# A minibinder for the bacterial enamine deaminase RidA

Target, RidA: MAKRKVIDPGWQWDDKIPLAQAVKVGEVLYISGQIALDPSGALVGADDMKAQSQRVFGNIEAILRMAGGTLENVVKITAYLTDMSRYGEYNEVRGKFLKDHRPASTTVQVLALAFPGLLVEVEAVAHL

Starting binder: DLTPKTYYFEHNGEDGSVTFTRDENGKAISAILRYEGKDYEFEFDDEPLTAYEIVTFVLDEIDR

Predicted structure:
């Protein structure tokens, strides 16, 4: 059975939530959906899709850094937006982080995310 | 205290760790990062660094 490791960047806001920010199984890293919260749990970029997207991808990079990887290791992303009319703003930020890297991708609209004010959530799978 | 004392990371194929010392209220007061046989010590007075912040600081200096 492949060895299971929790990857925990040490953020404060999730201390009471029964989840891991990421789980590594063998060489595969499953990254929990990242949202636009800073380590203390404060919303970054109220009503600002670009600022929220930048925080989300920054959080993904932080998790990857703990696991010894980079965004180049990401093979799949799934994005959940509360308003698809703001897709262009999200995609501009995604492009800045991914550069020439092209993971498999899904983007969908949802009615709401877990906390008030969230516009975007992104989960990822990486191969380290 | 239910908060993890030790956090683990990998860099260049090598494992490392960050171990926190916390006060009676669970607030981090110091940390030691251990990587490739060296210790990097941190002391906090107000706002402690997260494990990620410590790892990034040390690894960026090492890779410099």
């Amino acid at each position: 059975m492949a060895k299971r490791k929790v990857i925990d960047p040490g953020w404060q806001w999730d201390d009471k939530i029964p989840l891991a920010q990421a789980v590594k199984v063998g060489e595969v890293l499953y990254i929990s959906g990242q949202i636009a919260l800073d380590p203390s749990g404060a919303l970054v970029g109220a009503d600002d899709m670009k600022a929220q997207s930048q925080r989300v991808f920054g959080n993904i990079e932080a998790i990857l850094r703990m696991a010894g990887g980079t965004l180049e290791n990401v093979v799949k992303i799934t994005a959940y937006l509360t308003d698809m009319s703001r897709y262009g703003e999200y995609n501009e930020v995604r492009g800045k982080f991914l550069k020439d890297h092209r993971p498999a991708s899904t983007t969908v609209q949802v009615l709401a995310l877990a906390f008030p004010g969230l516009l975007v959530e992104v989960e990822a799978v990486a191969h380290l | 205290d239910l908060t993890p004392k030790t956090y683990y990371f990998e860099h260049n194929g090598e494992d490392g760790s960050v171990t926190f010392t916390r006060d009676e209220n669970g607030k981090a007061i110091s940390a030691i990062l251990r990587y490739e046989g060296k210790d990097y010590e941190f002391e906090f007075d107000d706002e402690p660094l997260t494990a990620y912040e410590i790892v990034t600081f040390v690894l960026d200096e090492i890779d410099r």

All structures and binding outcomes described here come from computation, and none has been measured.

## Y8M/D60S/D63K

This mutant is predicted to diminish binding relative to the starting design, the first parent. In the parent, the binder's Tyr8 grazes the target's Met66, Asp60 forms a salt bridge with the target's Arg65, and Asp63 has no lasting contact. The mutant cannot be placed reliably on RidA. Losing the charge opposite Arg65 may matter, but the replacements are not tested separately.

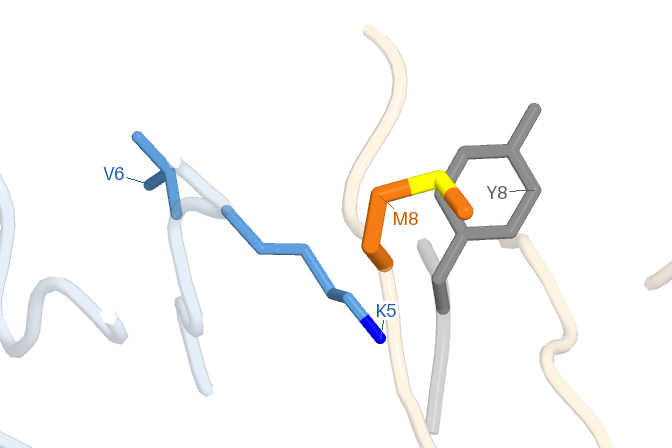
Y8M near the target's Lys5 and Val6, with the old side chain in gray, the new one in orange and target residues in blue. Here and below, any dashes link polar atoms that lie close in one sampled model; the text goes by what most predictions agree on, which may be fewer bonds.

## Y52W

Computed binding goes down. Tyr52, in the binder's helix, makes a backbone hydrogen bond with the target's Pro9 and rests against Pro9, Ala62, Arg65 and Met66. With tryptophan, the binding arrangement becomes uncertain. The larger ring probably fits this mostly nonpolar patch less comfortably, and the parent keeps tyrosine.

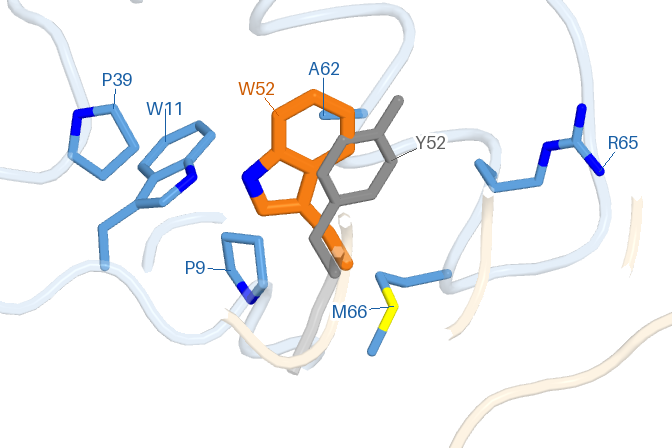
Y52W among the target's Pro9, Trp11, Pro39, Ala62, Arg65 and Met66.

## Y8D

The result is a predicted gain. Position 8, in the binder's first strand, trades a faint contact with the target's Met66 for packing against its Lys5. The binder's Ala51 also gains a backbone hydrogen bond with the target's Pro9. A short acidic side chain plausibly suits the neighborhood of a lysine, although no salt bridge appears. This mutant becomes the parent.

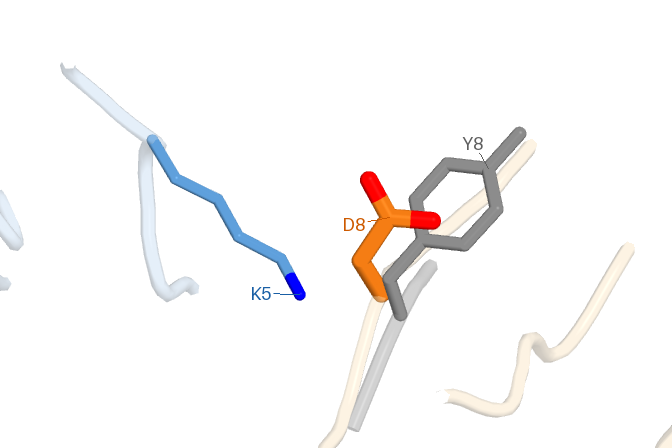
Y8D beside the target's Lys5.

## E10D/T50L/Y52W

The mutant comes out behind in the prediction. The binder's Asp10 keeps the glutamate's salt bridge to the target's Lys24 and its backbone hydrogen bonds to Met66 and Gly68, and adds a salt bridge to Lys5. Leu50 touches the target's Pro39, whereas threonine touched Gly10. Trp52 holds most of the tyrosine's contacts but misses Arg65, and the contacts gained with Y8D disappear. Tryptophan can thus occupy the site, though its earlier result makes it a suspect here.

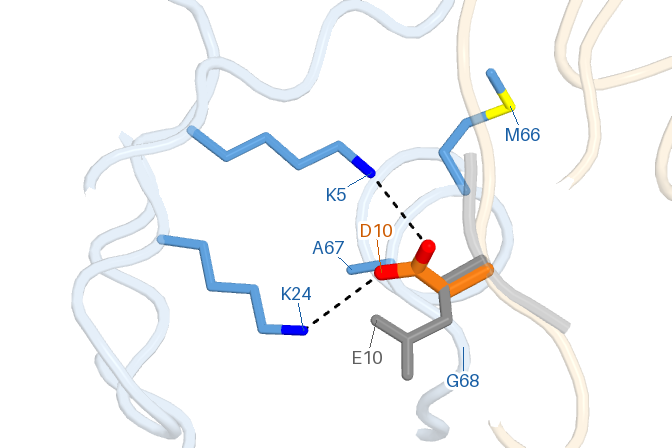
E10D with the target's Lys5, Lys24, Met66, Ala67 and Gly68.

## F9M/D15E/D60A

A large predicted loss follows. In the parent, the binder's Phe9 lies against the target's Met66, while its Asp15 and Asp60 pair with the target's Lys5 and Arg65. The mutant has no dependable bound structure. It exchanges a rigid ring for a flexible chain, lengthens one acid and removes another, and any of these could be responsible.

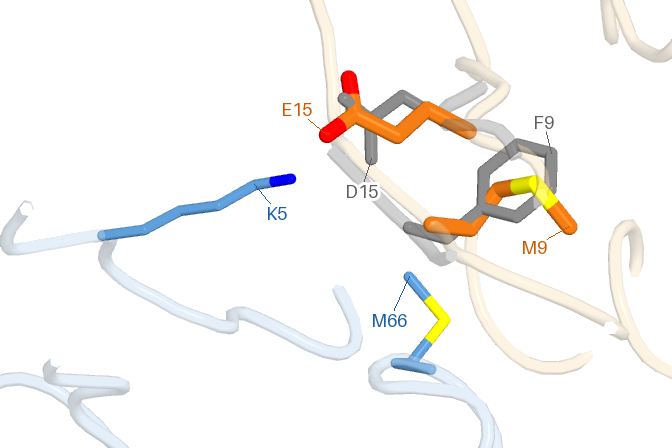
F9M and D15E with the target's Lys5 and Met66.

## E10T/D46N/E53D/T56S

These replacements are predicted to boost binding, and all are carried forward. The binder's Thr10 gives up the salt bridge to the target's Lys24 but keeps the backbone hydrogen bonds to Met66 and Gly68. In the helix, Ser56 hydrogen-bonds to the target's Arg65, which threonine only brushed. Positions 46 and 53 stay out of steady contact.

Elsewhere, the binder's Thr50 reaches the target's Pro39, its Asp8 and Asp15 lose their contacts with Lys5, and Ala51 loses its bond to Pro9. No single replacement can be credited, but the salt bridges to these lysines appear dispensable.

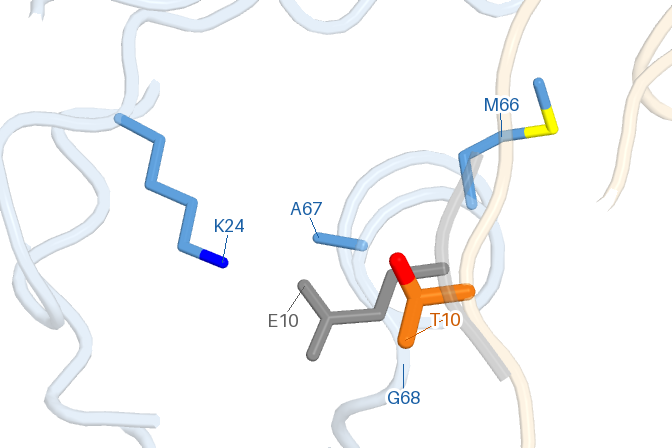
E10T with the target's Lys24, Met66, Ala67 and Gly68.

## Y7R

Computed binding falls sharply, so the parent stands. Like the tyrosine, the binder's Arg7 lies against the target's Asp8 and Gly10, and it adds a salt bridge to that aspartate. The binder's Asp8 and Asp15 regain the target's Lys5, while Thr50 loses Pro39. These contacts alone do not explain so large a drop. Perhaps a flat ring covers this loop better than a flexible, charged chain, whose exposed salt bridge must compete with water.

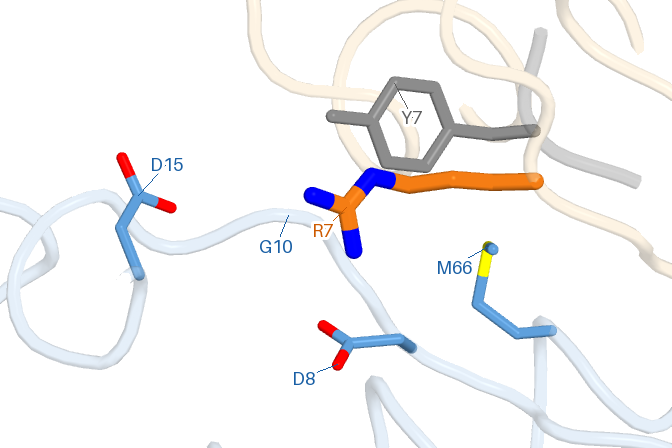
Y7R with the target's Asp8, Gly10, Asp15 and Met66.

## F20L/I29V/L49V

This mutant is a better predicted binder and takes over as parent. None of these positions, in the second strand, third strand and a loop, steadily touches RidA before or after. Yet the binder's Lys5 now forms a salt bridge with the target's Asp8, and its Arg22 lies against the target's Gln12 and hydrogen-bonds to it. The smaller hydrophobic side chains may act indirectly, by adjusting how the binder's fold presents its surface.

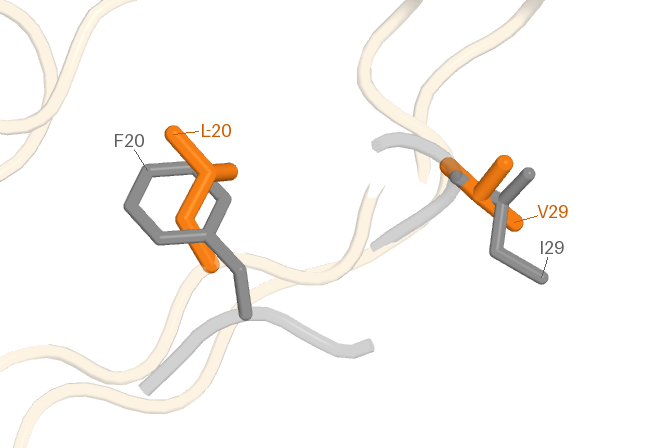
F20L and I29V in the binder, with no target residue near enough to be drawn.

## G26N/A51L

The pair is predicted to diminish binding greatly. The binder's Asn26 preserves the glycine's backbone hydrogen bond to the target's Gln12. Leu51 presses against the target's Pro9 and Met66, where alanine only skimmed Pro9 and Gly10, and Leu59 gains contact with Arg65. However, the binder's Thr50 loses Gly10 and Trp11, and Arg22 loses its hydrogen bond to Gln12. The leucine may wedge the binder away from this target loop, or asparagine may strain a turn suited to glycine.

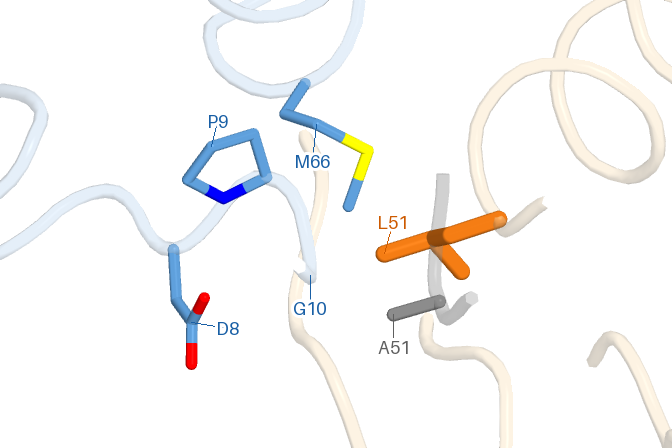
A51L with the target's Asp8, Pro9, Gly10 and Met66.

## Y7P/F9T/G26P/Y52I

The mutant comes out far behind in the prediction, with no trustworthy placement on RidA. It removes the binder's rings that cover the target's Asp8 and Gly10 (Tyr7), Met66 (Phe9) and the patch around Pro9 (Tyr52). It also replaces Gly26, whose backbone bonds to the target's Gln12. Proline restricts the backbone and lacks an amide hydrogen, so the fold itself may suffer.

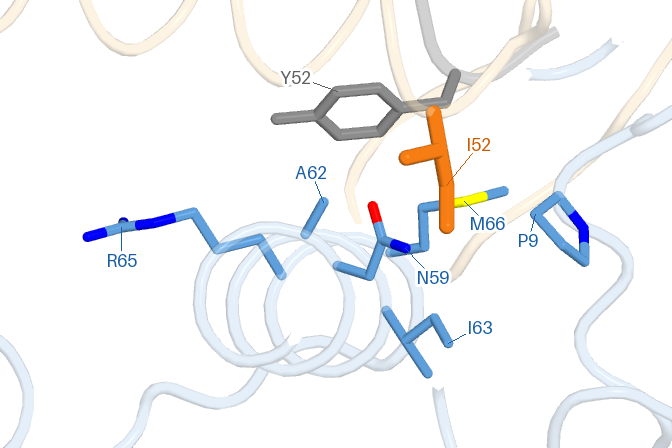
Y52I with the target's Pro9, Asn59, Ala62, Ile63, Arg65 and Met66.

## T50I/Y52I/S56D/L59Y

This is a much poorer predicted binder. The binder's Ile50 adds the target's Gln12 to the threonine's contacts with Gly10, Trp11 and Pro39. Asp56 turns the hydrogen bond with the target's Arg65 into a salt bridge, and Tyr59 rests on that arginine and bonds to its backbone, where leucine scarcely reached it.

Against these additions, Ile52 keeps its backbone bond but no longer packs against Pro9 or Arg65. The binder's Asp60 loses its salt bridge, and Arg22 its hydrogen bond to Gln12. The new contacts seemingly cannot make up for the ones displaced.

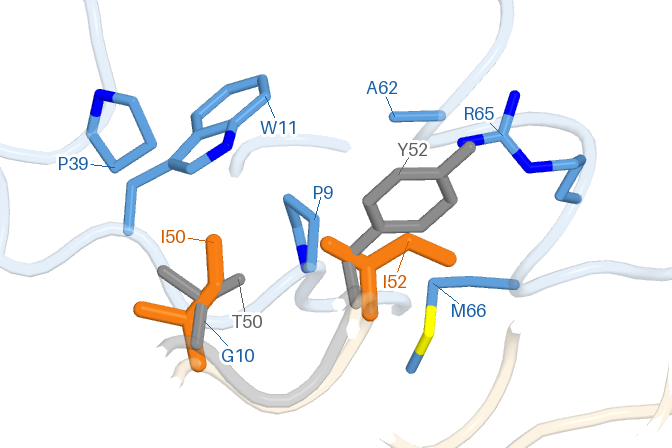
Y52I and T50I with the target's Pro9, Gly10, Trp11, Pro39, Ala62, Arg65 and Met66.

## D8G/R22A/Y52K/V55F

The predicted loss is large, and the mutant's position on RidA is unresolved. In the parent, the binder's Asp8 lightly touches the target's Lys5 and Met66, Arg22 engages Gln12, and Tyr52 and Val55 both meet Met66. Lys52 would bring a positive charge to a mostly nonpolar patch beside Arg65, and Phe55 could crowd Met66. Glycine and alanine also strip side chains from the strands, so the cause remains open.

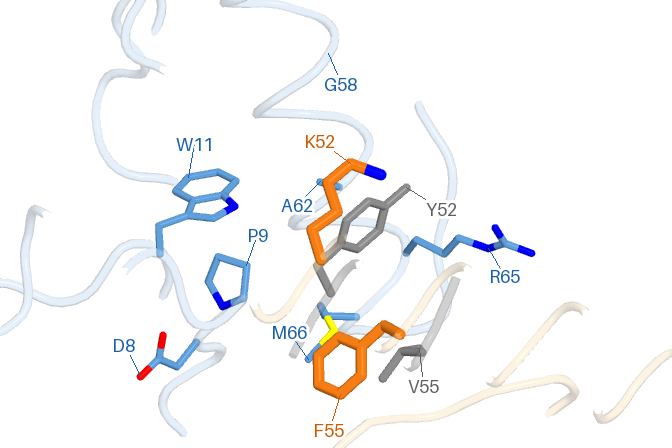
Y52K and V55F, laid onto the parent's pose, with the target's Asp8, Pro9, Trp11, Gly58, Ala62, Arg65 and Met66.

## D8Y/T10Y/E14R/A28L

Computed binding goes down steeply, and no reliable complex emerges. The binder's Glu14 and Ala28 have no steady target contact in the parent, whereas Thr10 makes the backbone bonds to the target's Met66 and Gly68. Bulky rings at 8 and 10 may disturb that pairing. The mutant also undoes Y8D, which was favorable on its own.

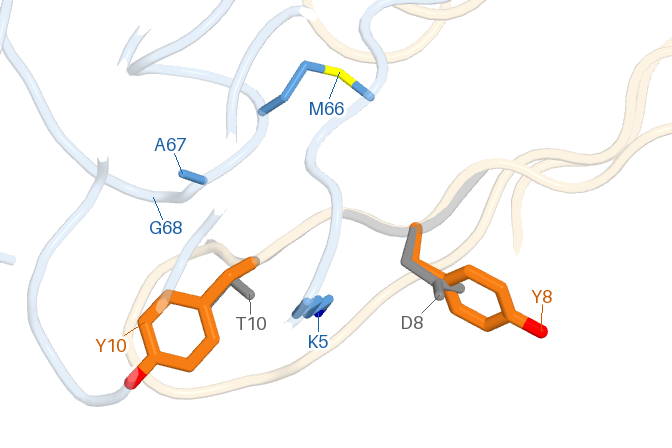
T10Y and D8Y, laid onto the parent's pose, with the target's Lys5, Met66, Ala67 and Gly68.

## Y52R/L59I

The mutant is predicted to diminish binding severely, and its docking is uncertain. The binder's Leu59 has only marginal contact with the target's Arg65, so the loss of Tyr52 is the likelier cause. Arginine would replace the ring against the target's Pro9, Ala62 and Met66 with a charged group that could repel Arg65.

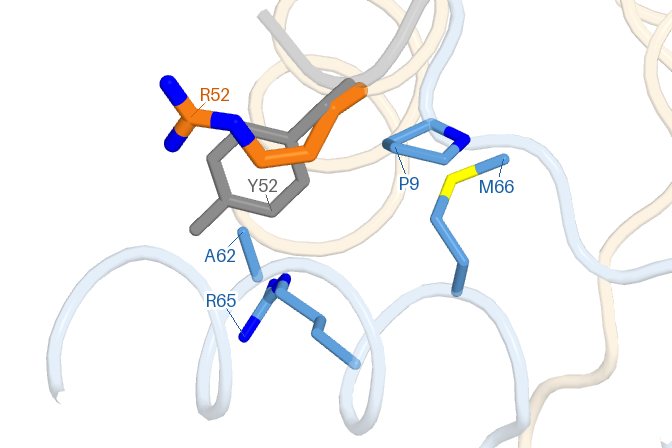
Y52R with the target's Pro9, Ala62, Arg65 and Met66.

## D1S/R22Y

This mutant comes out ahead in the prediction and becomes the parent. The binder's Tyr22 still lies against the target's Gln12 but lacks the arginine's hydrogen bond, and the binder's Asp8 again packs against the target's Lys5. Position 1 has no steady contact in either form. A ring may make a good surface for the glutamine, although a contribution from D1S cannot be excluded.

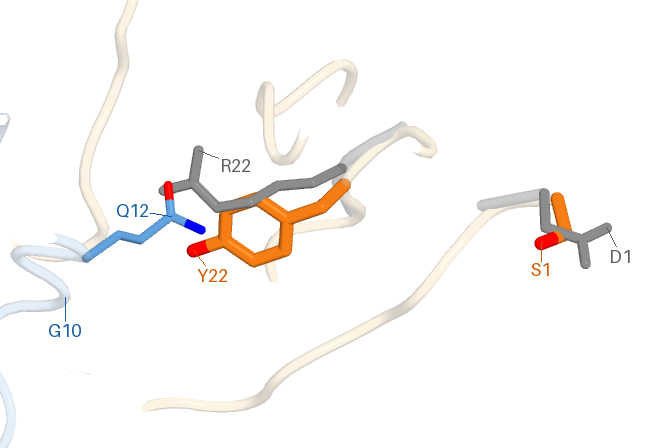
R22Y and D1S, with the target's Gly10 and Gln12.

## D15Q/Y22Q/T50E

A large predicted loss results, with no well-defined bound arrangement. In the parent, the binder's Asp15 hardly meets the target's Lys5, Tyr22 covers Gln12, and Thr50 sits against Gly10, Trp11 and Pro39. Glutamate would put a charge against those nonpolar residues, and Gln22 removes the ring. Either could be costly, and the parent is retained.

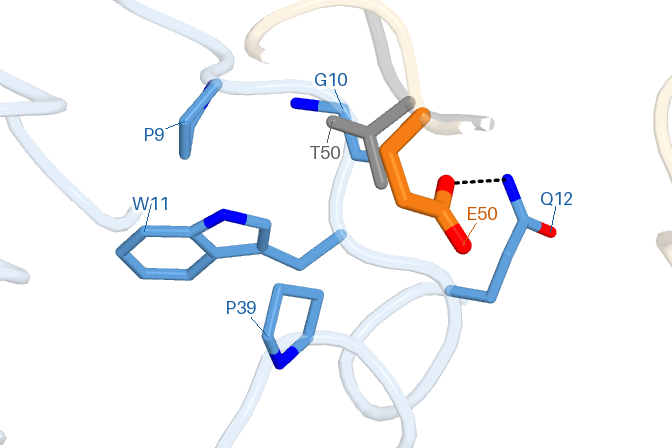
T50E with the target's Pro9, Gly10, Trp11, Gln12 and Pro39.

## The best design and what RidA favors

The D1S/R22Y mutant is the best design overall, a far better predicted binder than the start, with a confidently modelled interface. It also carries Y8D, E10T/D46N/E53D/T56S and F20L/I29V/L49V.

Final binder: SLTPKTYDFTHNGEDGSVTLTYDENGKAVSAILRYEGKDYEFEFDNEPVTAYDIVSFVLDEIDR

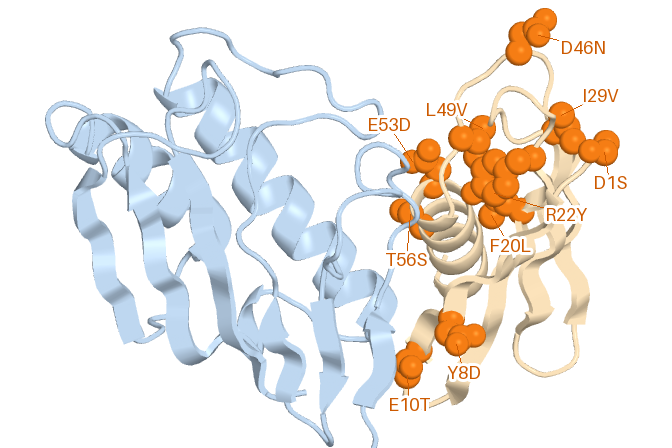
The final complex, with the target in pale blue, the binder in pale orange and side chains that differ from the start as orange spheres.

The predictions favor a binder that covers the target's loop from Asp8 to Gln12 and the helix bearing Ala62, Arg65 and Met66. The binder's Tyr52 spans both, and every mutant replacing it comes out behind. Tyrosine is also preferred over arginine at binder position 7, and the small aspartate over tyrosine at 8. These preferences have the firmest support, because single replacements test them.

The remaining preferences are inferred from combined replacements. The predictions favor keeping the binder's nonpolar Phe9 and Val55 against the target's Met66, and a compact Thr10 whose backbone pairs with Met66 and Gly68. The target's Arg65 is well served by polar Ser56 and acidic Asp60, and its Asp8 by the binder's Lys5. Along the target's loop, the favored binder residues are Tyr22 and Gly26 at Gln12, with small, uncharged Thr50 and Ala51 nearby.

The predictions argue against charge at binder positions 50 and 52, added bulk at 10, 51 and 55, and proline at 7 or 26. They also caution against trading an aromatic contact for a salt bridge, or adding contacts that displace those already in place.